A minibinder against a four helix bundle protein from Bacteroidota

A tryptophan, the only one in its chain, lies on the surface of a four helix bundle protein from Bacteroidota. Along the same helix run a row of glutamates and a pair of tyrosines, so this target presents aromatic rings and negative charge side by side.

Target sequence: MDKFELQARTMQFHVNVIKLCGHFPKNAAGFETAKQLIRAAGSVGANYRAACRGKSKADFIYKIEVVLEEADESLYWLQATKAAELVQNEKLDPLINEANELVSIFNATDISAKRNRNK

The binder has 63 residues and meets the site with two helices and the loop between them.

Starting binder sequence: MTNEEKLKIVFAAAKKVLDSDPDDEEPSKETLESLKELFKEYRKLKKEVIAEKLAKIKKLGNQ

Here is the predicted structure of the unmutated complex.
């Protein structure tokens, strides 16, 4: 999967999270959870795009660490959404799966970027 | 110092470690080990920040 495909995939993830949050209860818990989840999901795509525009290996590693952490945080808030039963919507489990896949992708990207040089 | 403030400090330290290596060279083994430890601490702090926010949300939903 090339960088442009992954940028598009992270944009779609952000959009799908926004749509899911439209089903959250209109109370303090729903509003605050949506705020945290949307912020994290948007940061995945935004920081990955920035990493792809970086000019150095150090800058790329730095930004991929941010992307990985925001993907993991997105997964956490989606899991919290499910555990707290904030929505009864069929799109929740697919989004949890997508967040898991993004964490795996960016973890592998991080490891690859940090790999020690062969002698 | 809040966990969010500690997060910023650890992340800034990681950036300084990365910036100590030239762009055209592979990061040294020592640099990569330092980064590994710093981002491990960053992830731990991040989980603590999230747990604090989750605890607040649970209190709002139950009160």
């Amino acid at each position: 999967m090339d960088k442009f495909e992954l940028q598009a995939r992270t944009m779609q993830f952000h959009v799908n999270v926004i749509k899911l949050c439209g089903h959250f209860p209109k109370n303090a818990a729903g509003f605050e959870t949506a705020k945290q989840l949307i912020r994290a999901a948007g940061s995945v795509g935004a920081n990955y795009r920035a990493a792809c525009r970086g000019k150095s290996k150090a800058d790329f590693i730095y930004k991929i660490e941010v992307v990985l952490e925001e993907a993991d945080e997105s997964l956490y808030w989606l899991q919290a959404t499910k555990a707290a039963e904030l929505v009864q919507n069929e799109k929740l489990d697919p989004l949890i799966n997508e967040a898991n896949e993004l964490v795996s992708i960016f973890n592998a990207t991080d490891i690859s970027a940090k790999r020690n040089r062969n002698k | 110092m809040t966990n969010e403030e500690k997060l910023k400090i650890v992340f800034a330290a990681a950036k300084k470690v990365l910036d100590s290596d030239p762009d055209d060279e592979e990061p040294s083994k020592e640099t990569l080990e330092s980064l590994k430890e710093l981002f491990k601490e960053y992830r731990k702090l991040k989980k603590e920040v999230i747990a604090e926010k989750l605890a607040k949300i649970k209190k709002l939903g139950n009160q």

All structures and binding effects described here come from computation, not measurement. Each variant carries one edit and is compared with the working design, meaning the best design up to that point.

The edit F11L concerns the binder's first helix, where Phe11 rests against target Tyr62 and Val66. Given this edit, the binder is predicted to bind far better. Leu11 keeps the contact with Tyr62 but gives up Val66, and binder Leu54 leaves target Trp77. These losses do not explain the gain, although a smaller side chain may let the helix settle more comfortably. The edit joins the working design.

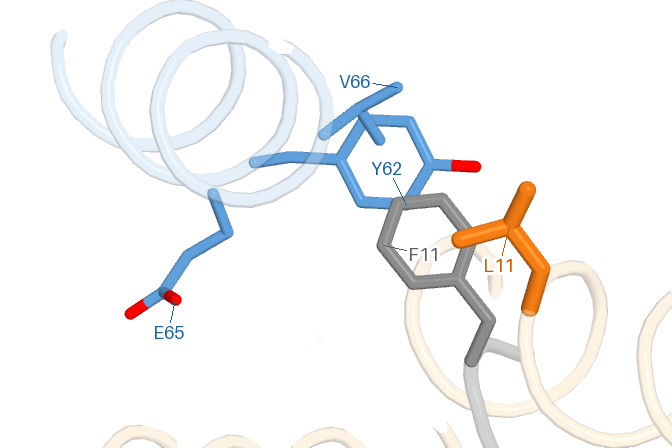
F11L beside target Tyr62, Glu65 and Val66, with the old side chain gray, the new one orange and target residues blue. These views use one predicted model apiece and draw its polar contacts as dashes; only those that persist from model to model count as bonds in the text.

In the second helix, K46H replaces a lysine that lies near target Arg39 and forms salt bridges with target Glu70 and Glu73. In this variant the modelled interaction is weakened. His46 packs against and hydrogen bonds to target Glu69 and Glu73, while binder Leu54 regains target Trp77. A largely neutral ring probably cannot replace a full positive charge among these carboxylates, and Lys46 stays.

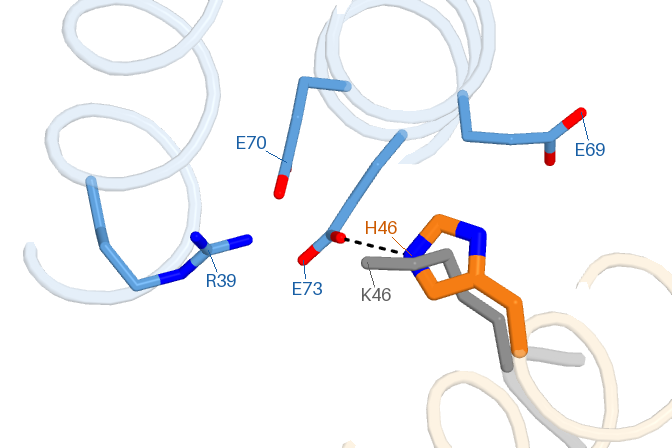
K46H with target Arg39, Glu69, Glu70 and Glu73.

P27V changes a loop proline that leans on target Ala58. Predicted binding surpasses that of the working design. Val27 touches target Lys57 as well as Ala58, and its backbone hydrogen bonds to target Asn116. Binder Leu32 shifts from target Arg117 to Lys114, and binder Arg43 loses its salt bridge to target Glu69. Freed from the proline ring, the loop may fit the surface more closely. The edit is kept.

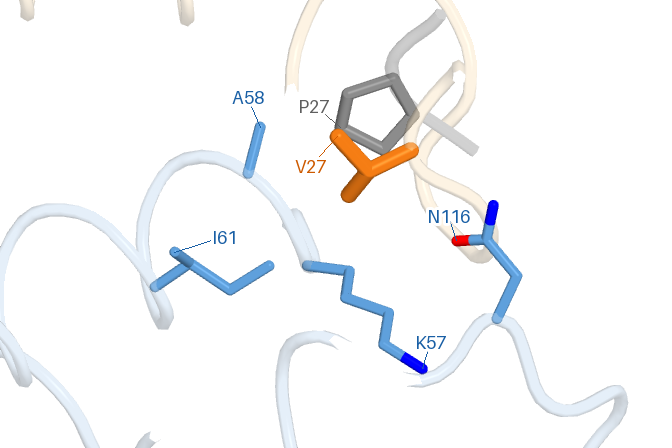
P27V with target Lys57, Ala58, Ile61 and Asn116.

Near the binder's C terminus, L60H replaces a leucine lying against target Ala28. So edited, the binder is expected to bind less readily. His60 only grazes the alanine, which suggests that a polar ring covers this small nonpolar spot less well. Leu60 is retained.

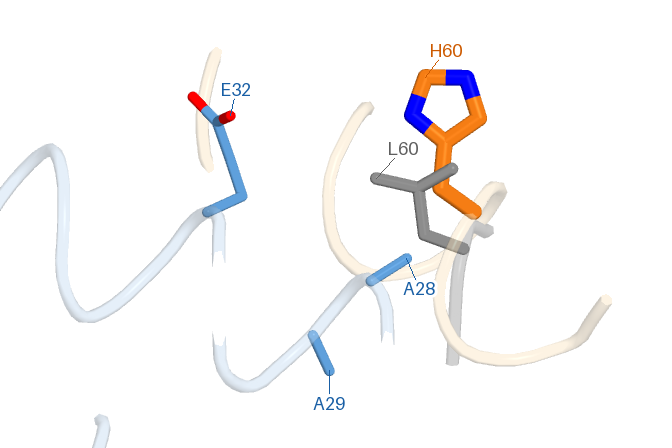
L60H with target Ala28, Ala29 and Glu32.

One turn back, I57H alters an isoleucine nestled among target Ala29, Glu32 and Trp77. Set against the working design, the computed affinity comes out far behind. The variant has no reliable modelled placement, so its contacts are unknown. A plausible inference is that the space beside the tryptophan calls for an aliphatic side chain. Ile57 stays.

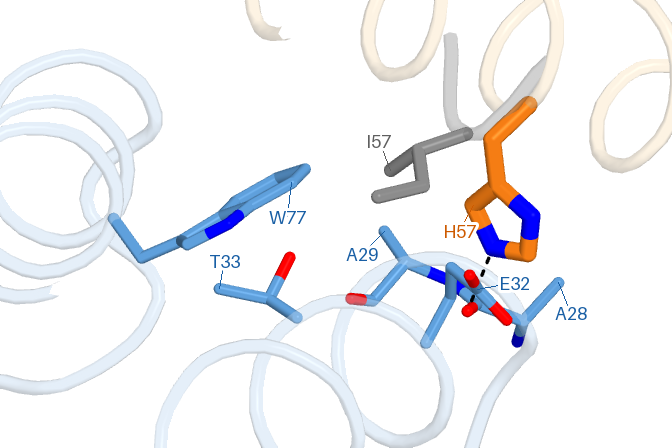
I57H with target Ala28, Ala29, Glu32, Thr33 and Trp77.

K46Y returns to the binder lysine paired with target Glu70 and Glu73. With this edit in place, predicted binding falls steeply. Tyr46 lies against target Glu69 and Glu73 and hydrogen bonds to Glu70 and Glu73. Like histidine, it offers hydrogen bonds in place of salt bridges, so charge appears to be what this position needs. The lysine is kept.

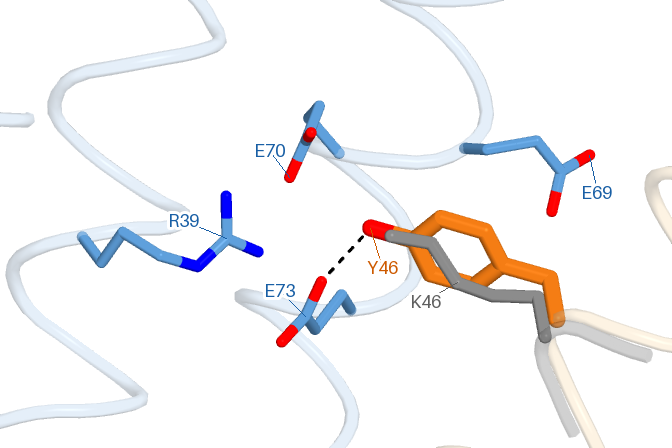
K46Y with target Arg39, Glu69, Glu70 and Glu73.

F39V edits a phenylalanine of the second helix that spans target Tyr62, Glu65 and Val66. If the binder is given valine here, it is expected to bind far worse. No dependable bound structure emerges, but a short, branched side chain probably cannot reach the surface that the ring covers, and valine is also less at home in a helix. Phe39 remains.

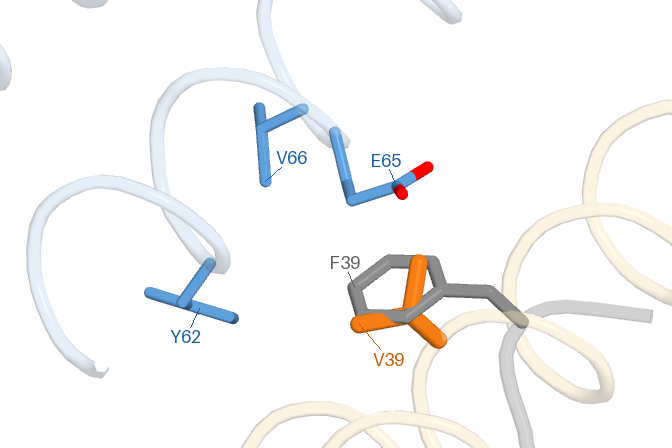
F39V with target Tyr62, Glu65 and Val66.

I57Q puts glutamine where the binder's isoleucine meets target Ala29, Glu32 and Trp77. In this variant the predicted interaction is greatly weakened, and the binder's position on the target is uncertain. Glutamine and histidine differ in shape but are both polar, which points to lost hydrophobic packing as their common cost. Ile57 is retained.

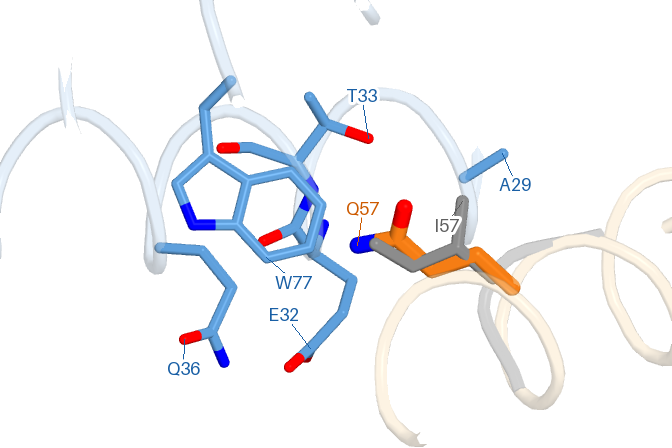
I57Q, laid onto the earlier design's pose, with target Ala29, Glu32, Thr33, Gln36 and Trp77.

In the first helix, K15Y replaces a lysine that brushes target Tyr62. Computed binding trails that of the working design. Tyr15 makes only glancing contact with target Asn47, Lys63 and Val66, so the ring seems to find no surface on which to lie. The edit is set aside.

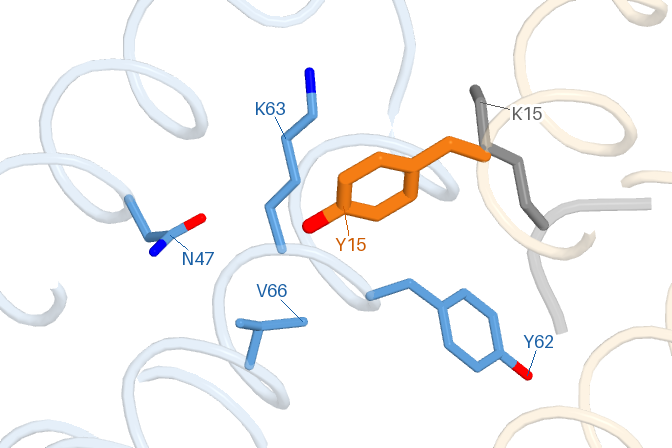
K15Y with target Asn47, Tyr62, Lys63 and Val66.

K29D reverses a charge at the start of the second helix, where the lysine has no lasting contact with the target. The binder is now predicted to bind more readily. Asp29 forms a salt bridge with target Arg117, and binder Leu32 returns to that arginine. Backbone hydrogen bonds also appear from binder Glu25 to target Lys57 and from binder Val27 to target Asn118. The new charge pair may draw the target's tail against the binder. The edit is carried forward.

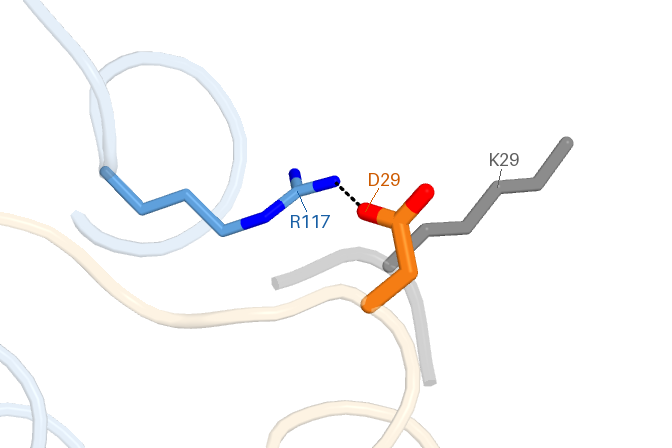
K29D with target Arg117.

D21S changes a loop aspartate that has no steady partner on the target. Its predicted affinity comes out behind that of the working design. Ser21 finds no partner either, but binder Asp24 and Glu25 lose their backbone hydrogen bonds to target Lys57. The aspartate may therefore act indirectly, by shaping the loop, and it stays.

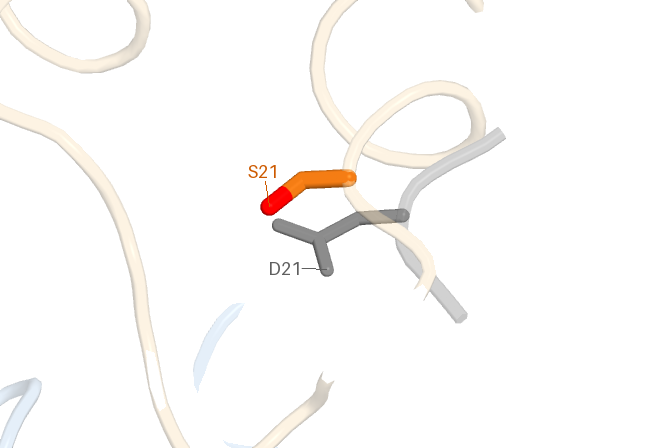
D21S, with no target residue close enough to be drawn.

R43Y replaces a binder arginine that forms a salt bridge with target Glu65 and lies along target Glu69. With tyrosine in place, modelled binding stays about level. Tyr43 hydrogen bonds to the side chain and backbone of Glu65 and still covers Glu69, while binder Lys46 gains packing and a salt bridge with Glu69. These gains plausibly offset the lost charge pair. The working design keeps Arg43.

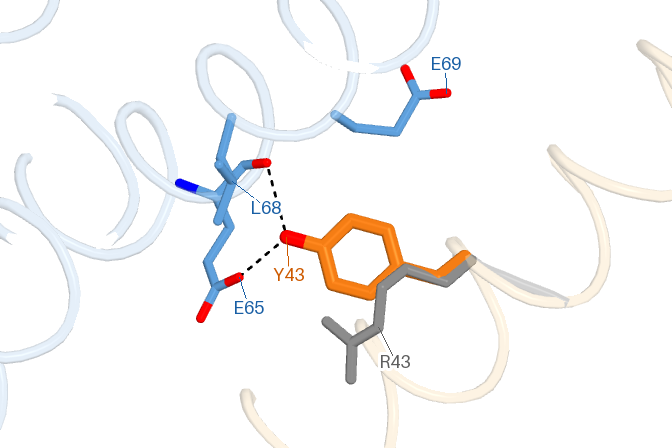
R43Y with target Glu65, Leu68 and Glu69.

K53S concerns a binder lysine that stretches across target Gln36 and Trp77, hydrogen bonding to Gln36 and approaching target Arg39. Given serine, the binder is predicted to bind far worse. Ser53 still touches Trp77 but loses Gln36. Elsewhere, binder Leu32 meets target Ile61 and binder Arg43 pairs again with target Glu69. The lysine's reach seems to be worth more than any repulsion from Arg39 costs, and Lys53 remains.

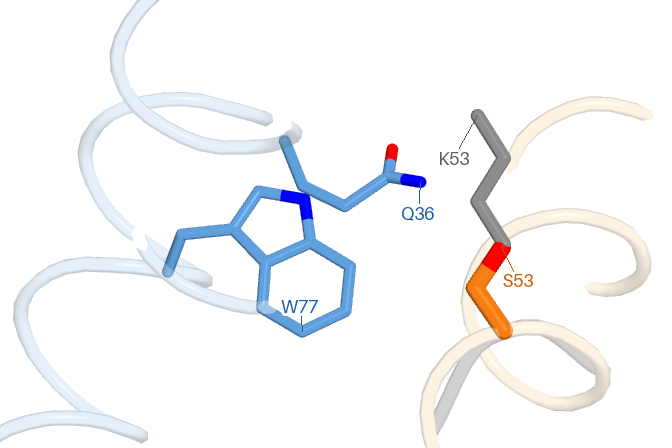
K53S with target Gln36 and Trp77.

L18A shortens a leucine of the first helix that contacts target Ala58, Asp59 and Tyr62. In this variant the computed interaction is strengthened. Ala18 keeps Ala58 and Tyr62, and the neighboring loop shifts. Binder Asp21 now touches target Ala58, binder Asp23 takes over backbone bonding to target Lys57 from Asp24 and Glu25, and Asp24 leaves target Ser56. The smaller side chain may allow a closer approach, even though binder Asp19 comes near the like charge of target Asp59. The edit is kept.

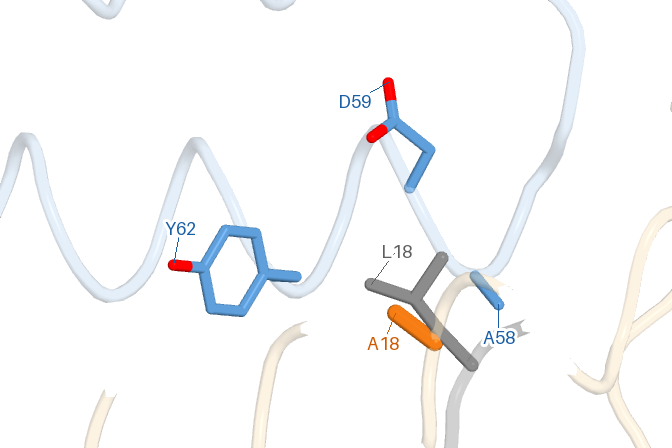
L18A with target Ala58, Asp59 and Tyr62.

I50Q replaces a binder isoleucine resting on target Glu73 and Tyr76. Predicted binding resembles that of the working design. Gln50 retains both contacts and adds a backbone hydrogen bond with Tyr76. Binder Lys46 settles against target Glu69 and Glu73, and binder Lys53 moves away from target Arg39. Glutamine's methylene groups apparently supply enough packing here. The working design keeps Ile50.

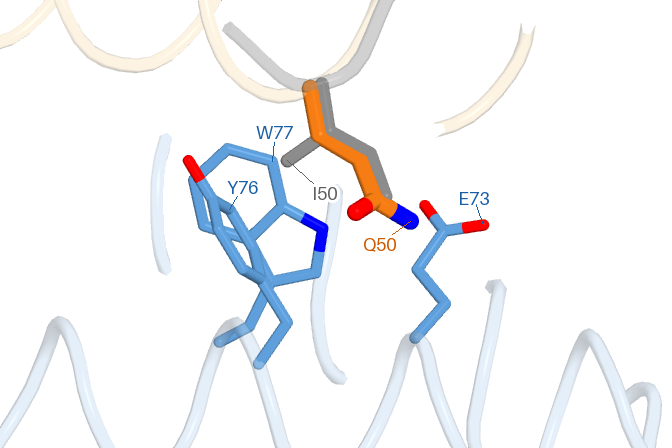
I50Q with target Glu73, Tyr76 and Trp77.

A14G removes a binder methyl group that sits against target Tyr62. The binder is expected to bind about as before. Gly14 scarcely reaches the ring, but binder Leu11 gains a backbone hydrogen bond to Tyr62 and binder Leu32 meets target Ile61, perhaps making up the difference. Ala14 stays.

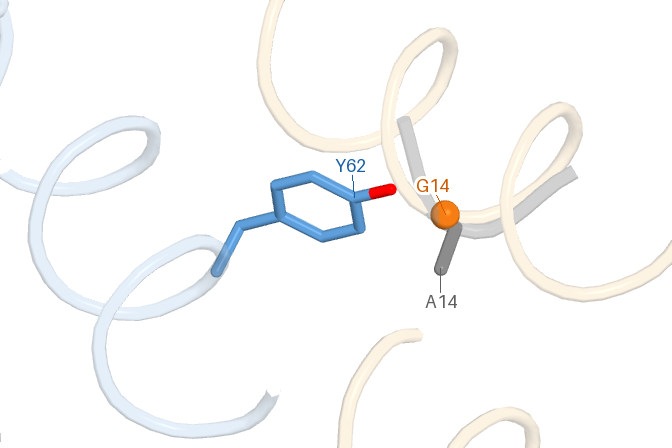
A14G with target Tyr62.

The best design of the series combines F11L, L18A, P27V and K29D. It is predicted to bind far better than the starting design, and its interface is modelled with confidence.

Final binder sequence: MTNEEKLKIVLAAAKKVADSDPDDEEVSDETLESLKELFKEYRKLKKEVIAEKLAKIKKLGNQ

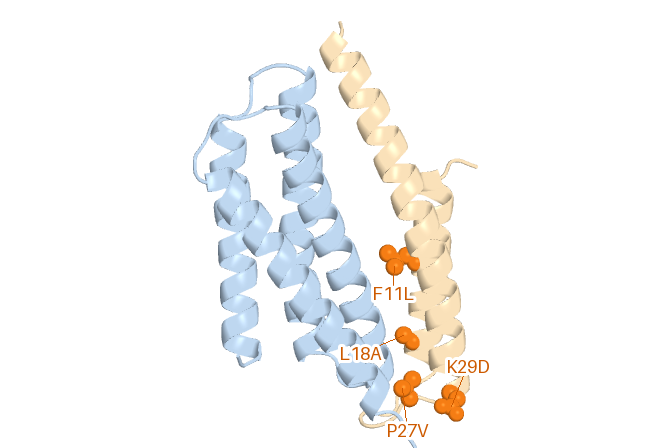
The final complex, with the target pale blue, the binder pale orange and the side chains that differ from the start as orange spheres.

Against this target, the predictions favor a second helix that matches each patch in turn. The binder needs a large hydrophobic side chain such as Phe39 over target Tyr62 and Val66, and a positive Lys46 between target Glu70 and Glu73. Farther along, it needs the long Lys53 reaching target Gln36, an aliphatic Ile57 beside target Trp77 and, less critically, Leu60 on target Ala28. Neutral rings at position 46, short side chains at 39 or 53, and polar ones at 57 or 60 are best avoided. Binder positions 43, 50 and 14 are more forgiving, accepting tyrosine, glutamine and glycine respectively.

Where the first helix meets target Tyr62 and Ala58, the predictions favor modest nonpolar side chains, with Leu11 and Ala18 preferred to larger residues and tyrosine disfavored at binder position 15. In and beside the binder's loop, they favor Val27 over proline, a retained Asp21, backbone bonding to target Lys57, and aspartate at position 29 near target Arg117, although that salt bridge does not persist in the final model.